# Substitutions in a minibinder against XisI

The binder covers a surface of the bacterial XisI protein that centres on a loop rich in asparagine and aspartate. On one side lie tyrosines, an isoleucine and an arginine, and on the other a patch of aromatic, histidine and leucine side chains.

Target sequence: MDKLNYYRQFLREFLTQYANYGSEDQNMETQLIFDTENDHYLLLRTGWDKKRRIHSCIFHFDIKDGKIWLQENNTDLDVGEELEEMGISKQEIVIGFHYPALRQHSEYAVS

Starting 68-residue minibinder: MRFYEDGRLSEKSRELVEKAARLLEEGNTEEARLIVELYGANRRLRDEIAELVDRGDIEGLRRMRRRQ

The two are predicted to dock like this:
Amino acid sequence: MDKLNYYRQFLREFLTQYANYGSEDQNMETQLIFDTENDHYLLLRTGWDKKRRIHSCIFHFDIKDGKIWLQENNTDLDVGEELEEMGISKQEIVIGFHYPALRQHSEYAVS
Amino acid sequence: MRFYEDGRLSEKSRELVEKAARLLEEGNTEEARLIVELYGANRRLRDEIAELVDRGDIEGLRRMRRRQ
């Protein structure tokens, strides 16, 4: 399996394991969004907290330039550590919401 | 796993916020900004901490740490 298809399968499996998180709450729903044509992989949360509308992105990954880009993490999970425990090196991961000029100081890829 | 909008910080997040506040008190502004990029795993939390650090808002960081 080439690297790109490996990342695609990996991200689908990673997000799917979280797709049922909070499913006991009848006022909340999670939705998997897989755009394999442009390599966008998202898990969304939609619902109501009493009268407050909830519509947020739990996770957003892209595959681009041969790396996994973490574009959104709306959880307390340390996604980079989780991915490394599952066999993805930190040098294969860009934290997209970290300021670009400071990325060189981390173990993650700059780009 | 917790969502950030649930209003609670994890233990790791509280430690990051407090470390940033201490570094600012000590005048170590550059180091405070760097730890946000090294350990800021949640996007919204990272953005909040970075803005407070960039403003030098130590009390804002302490209020954030006390959030339950």
């Amino acid at each position: 399996m080439d690297k790109l298809n490996y990342y695609r399968q990996f991200l689908r499996e990673f997000l799917t394991q979280y797709a049922n998180y909070g499913s006991e709450d009848q006022n909340m729903e999670t939705q998997l969004i897989f755009d394999t044509e442009n390599d966008h992989y998202l898990l969304l949360r939609t619902g109501w907290d009493k009268k407050r509308r909830i519509h947020s992105c739990i996770f957003h990954f892209d595959i681009k330039d041969g790396k996994i880009w973490l574009q959104e993490n709306n959880t307390d999970l340390d996604v980079g550590e989780e991915l490394e425990e599952m066999g993805i090196s930190k040098q294969e991961i860009v934290i997209g919401f970290h300021y670009p000029a400071l990325r060189q100081h981390s173990e993650y890829a700059v780009s | 796993m917790r969502f950030y909008e649930d209003g609670r910080l994890s233990e790791k997040s509280r430690e990051l916020v407090e470390k940033a506040a201490r570094l600012l008190e000590e005048g170590n502004t550059e180091e405070a900004r760097l730890i946000v990029e090294l350990y800021g795993a949640n996007r919204r939390l990272r953005d909040e901490i970075a803005e407070l650090v960039d403003r030098g808002d130590i009390e804002g960081l302490r209020r954030m740490r006390r959030r339950q």

All structures and outcomes here are computed, and none is measured. Each design makes two substitutions in the incumbent, the best binder so far.

## G to Q at position 40, A to I at position 41

With these substitutions applied, predicted binding is greatly reduced. In the incumbent, loop residue G40 grazes target F97 and H98, while A41 rests against target D78. The variant has no reliable pose, so contacts cannot explain the loss.

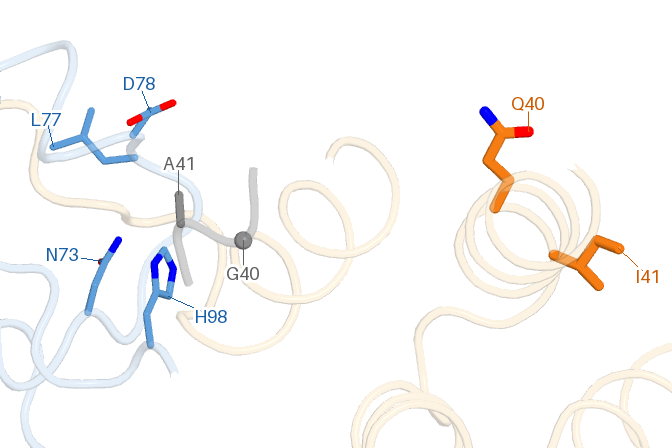
Q40 and I41 overlaid on the earlier pose near target N73, D78 and H98, with old side chains gray, new ones orange and target residues blue. In every panel, a dashed line is a polar contact in that particular model; the text counts only contacts that most of the models share.

## R to F at position 2, R to E at position 44

If these substitutions are made, the binder is expected to bind far worse. Binder R2 lies against target D76, and R44 against target N74. No dependable pose emerges, perhaps because the acidic central loop disfavors a more negative binder.

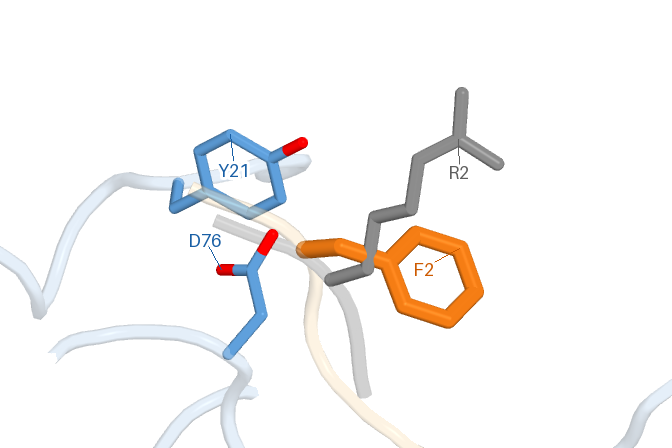
R to F at position 2, with target Y21 and D76.

## R to F at position 2, A to I at position 41

The predicted effect on binding is strongly positive, and this design becomes the incumbent. F2 keeps the backbone hydrogen bonds to target D76. I41 keeps its backbone bond to target N73 and touches D76 as well as D78, plausibly filling more space than alanine. Both substitutions appeared above with other partners, suggesting that Q40 and E44 were the liabilities.

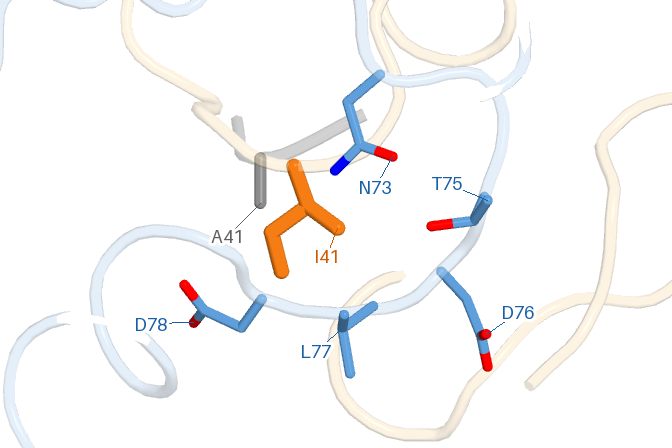
A to I at position 41, with target N73, D76 and D78.

## F to S at position 2, R to A at position 46

For this pair, the computed verdict is strongly unfavorable. S2 loses the bonds to target D76, and A46, in helix 3, cannot replace arginine's hydrogen bond and packing with target F97. The binder shifts, and its M1 leaves target Y21 and T75.

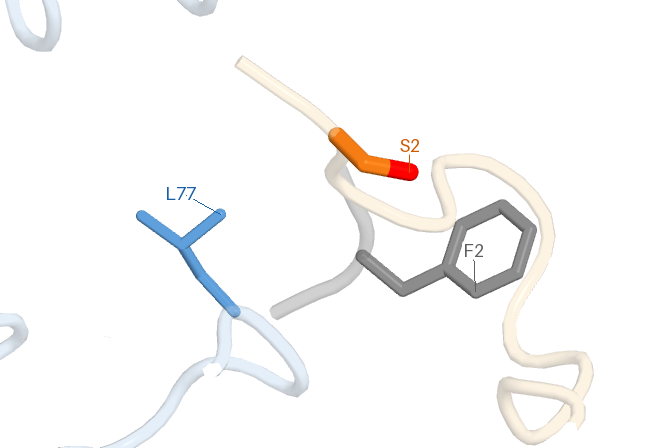
F to S at position 2 near target L77, with the old binder overlaid on the new pose.

## F to M at position 3, G to M at position 40

With both methionines in place, binding is predicted to fall sharply, and no pose is convincing. Binder F3 sits against target Y21, R45, I58 and T75. A flexible chain may replace that ring poorly, or M40 may crowd its loop.

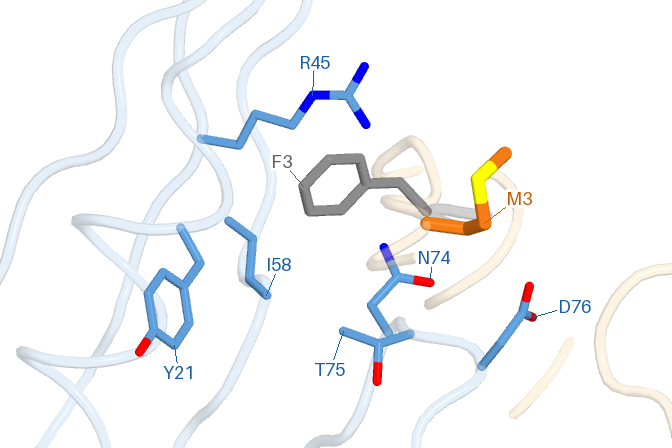
F to M at position 3, with target Y21, R45, I58 and T75.

## M to Q at position 1, R to L at position 46

If this pair is introduced, modelled binding is far worse, with the placement unresolved. Glutamine may be too polar for methionine's site on target Y18, Y21 and T75, and leucine's side chain cannot hydrogen-bond to the backbone of target F97.

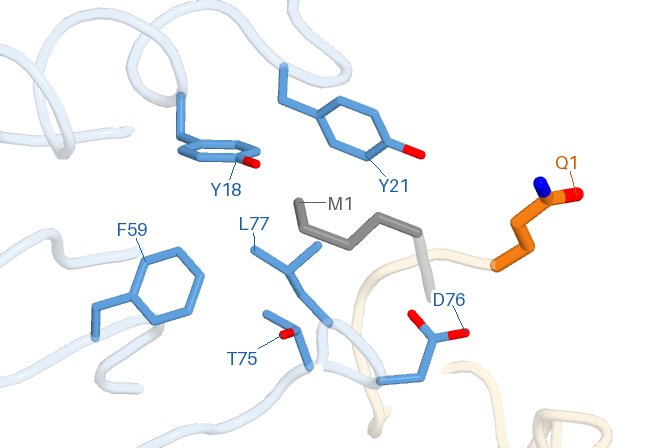
M to Q at position 1, overlaid on the earlier pose near target Y18, Y21 and T75.

## L to N at position 34, R to E at position 43

The computed effect on binding is strongly negative. Binder L34 only brushes target L102, whereas R43 forms a salt bridge with target E72 and leans on F97. Charge reversal is the likelier cause, though no trustworthy pose confirms it.

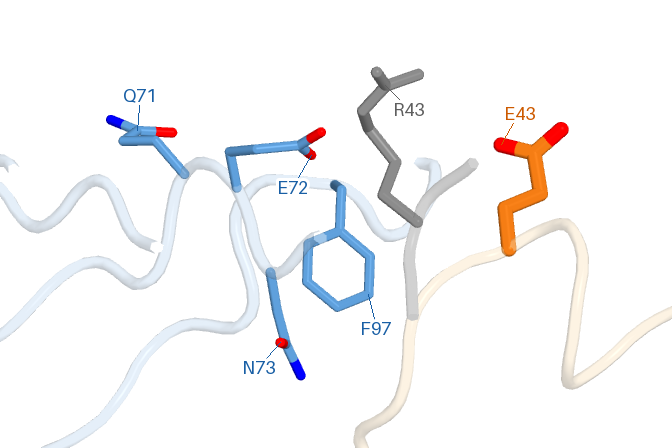
R to E at position 43, with target E72, N73 and F97.

## S to K at position 10, G to V at position 40

Here the predicted verdict is strongly unfavorable. K10 still meets target D76, and V40 still skims target F97 and H98, so local contacts explain little. Farther away, binder E5 loses its hold on target R52, I54 and S56.

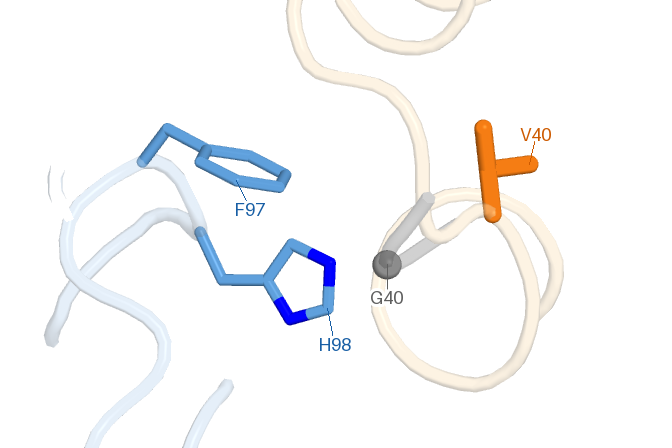
G to V at position 40, with target F97 and H98.

## Y to R at position 4, G to D at position 40

With these substitutions applied, expected binding is much reduced. R4 loses the backbone pairing with target N74. D40 reaches target I95 and hydrogen-bonds to Y108, but sits near target D78, which probably repels it.

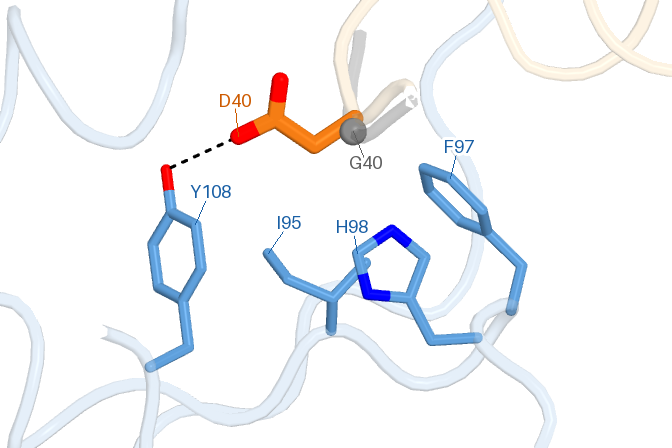
G to D at position 40, with target I95, F97, H98 and Y108.

## M to E at position 1, F to Y at position 3

If both are made, the binder is predicted to bind far worse. Charged E1 abandons methionine's packing on target Y18, Y21 and T75. Y3 hydrogen-bonds to the backbone of target Y21 but leaves T75, and binder F2 loosens its grip on target D76.

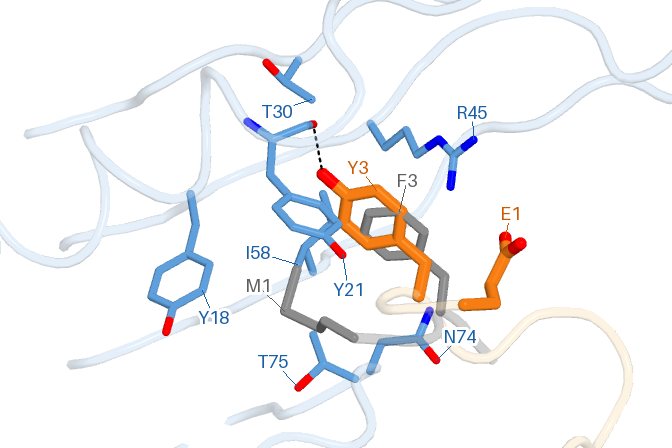
Substituted E1 and Y3, with target Y18, Y21, R45 and I58.

## Y to N at position 4, E to W at position 5

The modelled effect on binding is strongly negative. N4 loses the backbone bond to target N74. W5 lies against target R45, an apparently poor trade for glutamate's salt bridge there and its hydrogen bonds to target S56 and N74.

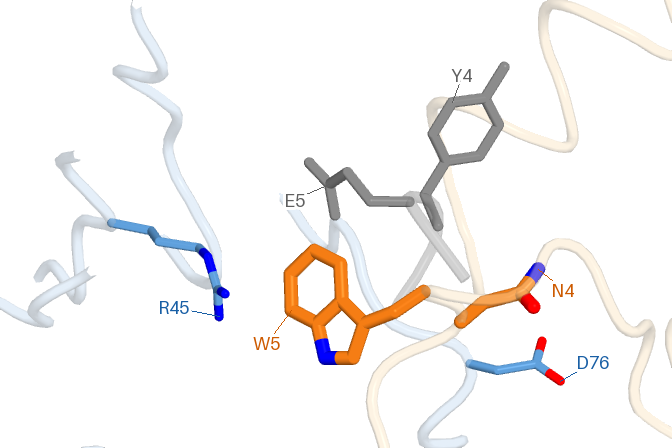
Substituted N4 and W5 near target R45 and D76, with the old binder overlaid on the new pose.

## E to S at position 37, I to Q at position 41

Looking at this pair, the computed verdict is strongly unfavorable. S37, in helix 2, trades packing on target L102 for a backbone bond to H98. Q41 gains a hydrogen bond to target D78 but leaves D76. The lost packing may outweigh the new bonds.

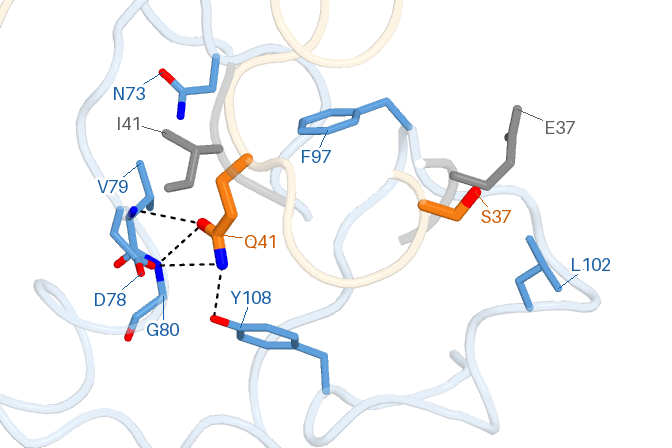
Substituted S37 and Q41, with target N73, D78 and L102.

## N to Q at position 42, R to L at position 43

With this pair applied, predicted binding drops steeply, and the pose is uncertain. Binder N42 hydrogen-bonds to the backbone of target T75, which longer glutamine may overshoot. Leucine cannot form the salt bridge to target E72.

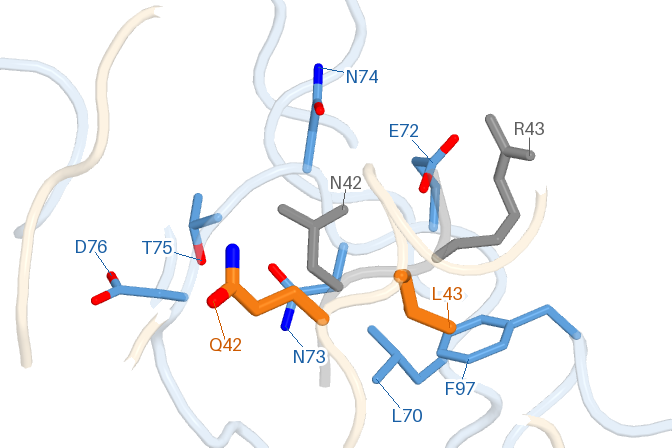
Substituted Q42 and L43, overlaid on the earlier pose near target E72, T75 and F97.

## Y to F at position 4, R to V at position 43

If these are made, binding is expected to be far worse, with no credible pose. Binder Y4 bonds through its backbone, so its hydroxyl probably matters less than the lost charge opposite target E72.

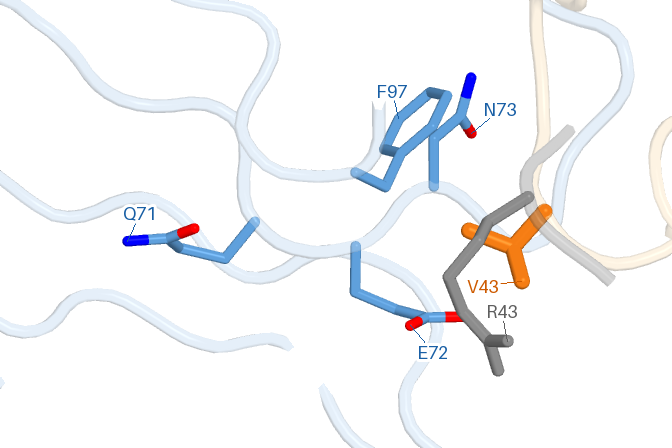
R to V at position 43, with target E72, N73 and F97.

## F to S at position 2, I to P at position 41

The predicted effect on binding is strongly negative. Both positions keep their backbone bonds, but S2 no longer packs against target D76, nor P41 against target D76 and D78. Backbone bonding alone appears insufficient.

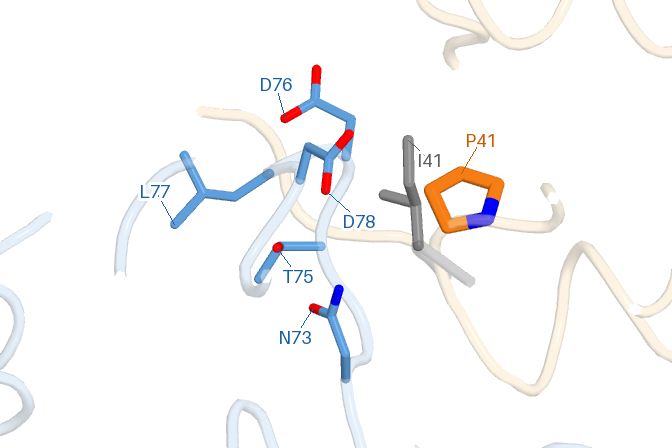
I to P at position 41, with target N73, D76 and D78.

## K to N at position 12, I to H at position 41

For these substitutions, the computed verdict is favorable, and the design becomes the incumbent. N12, in helix 1, gives up lysine's salt bridge to target D78. H41 hydrogen-bonds to that aspartate and packs against it and target L77, so its polar ring may compensate. Binder E37 also gains contact with target H98. Neither substitution is tested alone.

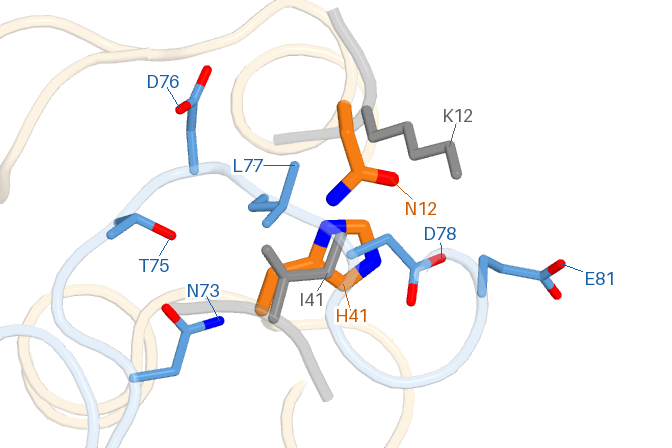
Substituted N12 and H41, with target N73, L77 and D78.

## The design carrying F2, N12 and H41

The best design overall carries R to F at position 2, K to N at position 12 and A to H at position 41. It is predicted to bind far better than the start, with a confidently modelled interface.

Final sequence: MFFYEDGRLSENSRELVEKAARLLEEGNTEEARLIVELYGHNRRLRDEIAELVDRGDIEGLRRMRRRQ

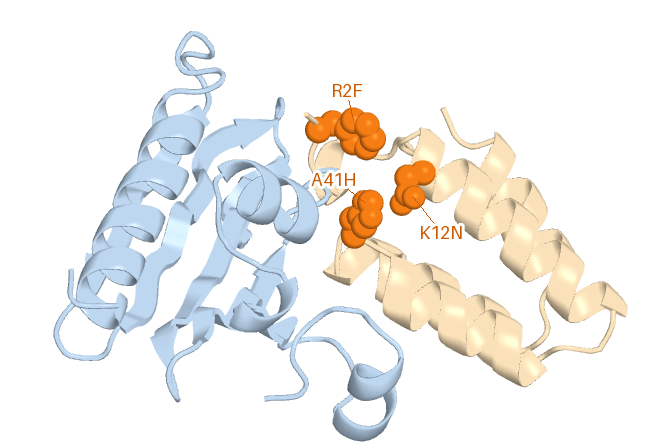
The final complex, with the target pale blue, the binder pale orange and changed side chains as orange spheres.

## What XisI wants from a binder

The predictions favor backbone hydrogen bonds from binder positions 2, 4, 41 and 43 to target N73, N74 and D76, supported by packing from phenylalanine at 2 and histidine or isoleucine at 41. They also favor hydrophobic M1 and F3, acidic E5 facing target R45, N42 bonding to the central loop, and arginines at 43 and 46 against target F97, with R43 bridging to target E72.

They disfavor replacing binder G40 or R43, putting polar residues at position 1, and shrinking position 2 to serine. Because substitutions come in pairs, these single-position preferences remain inferences.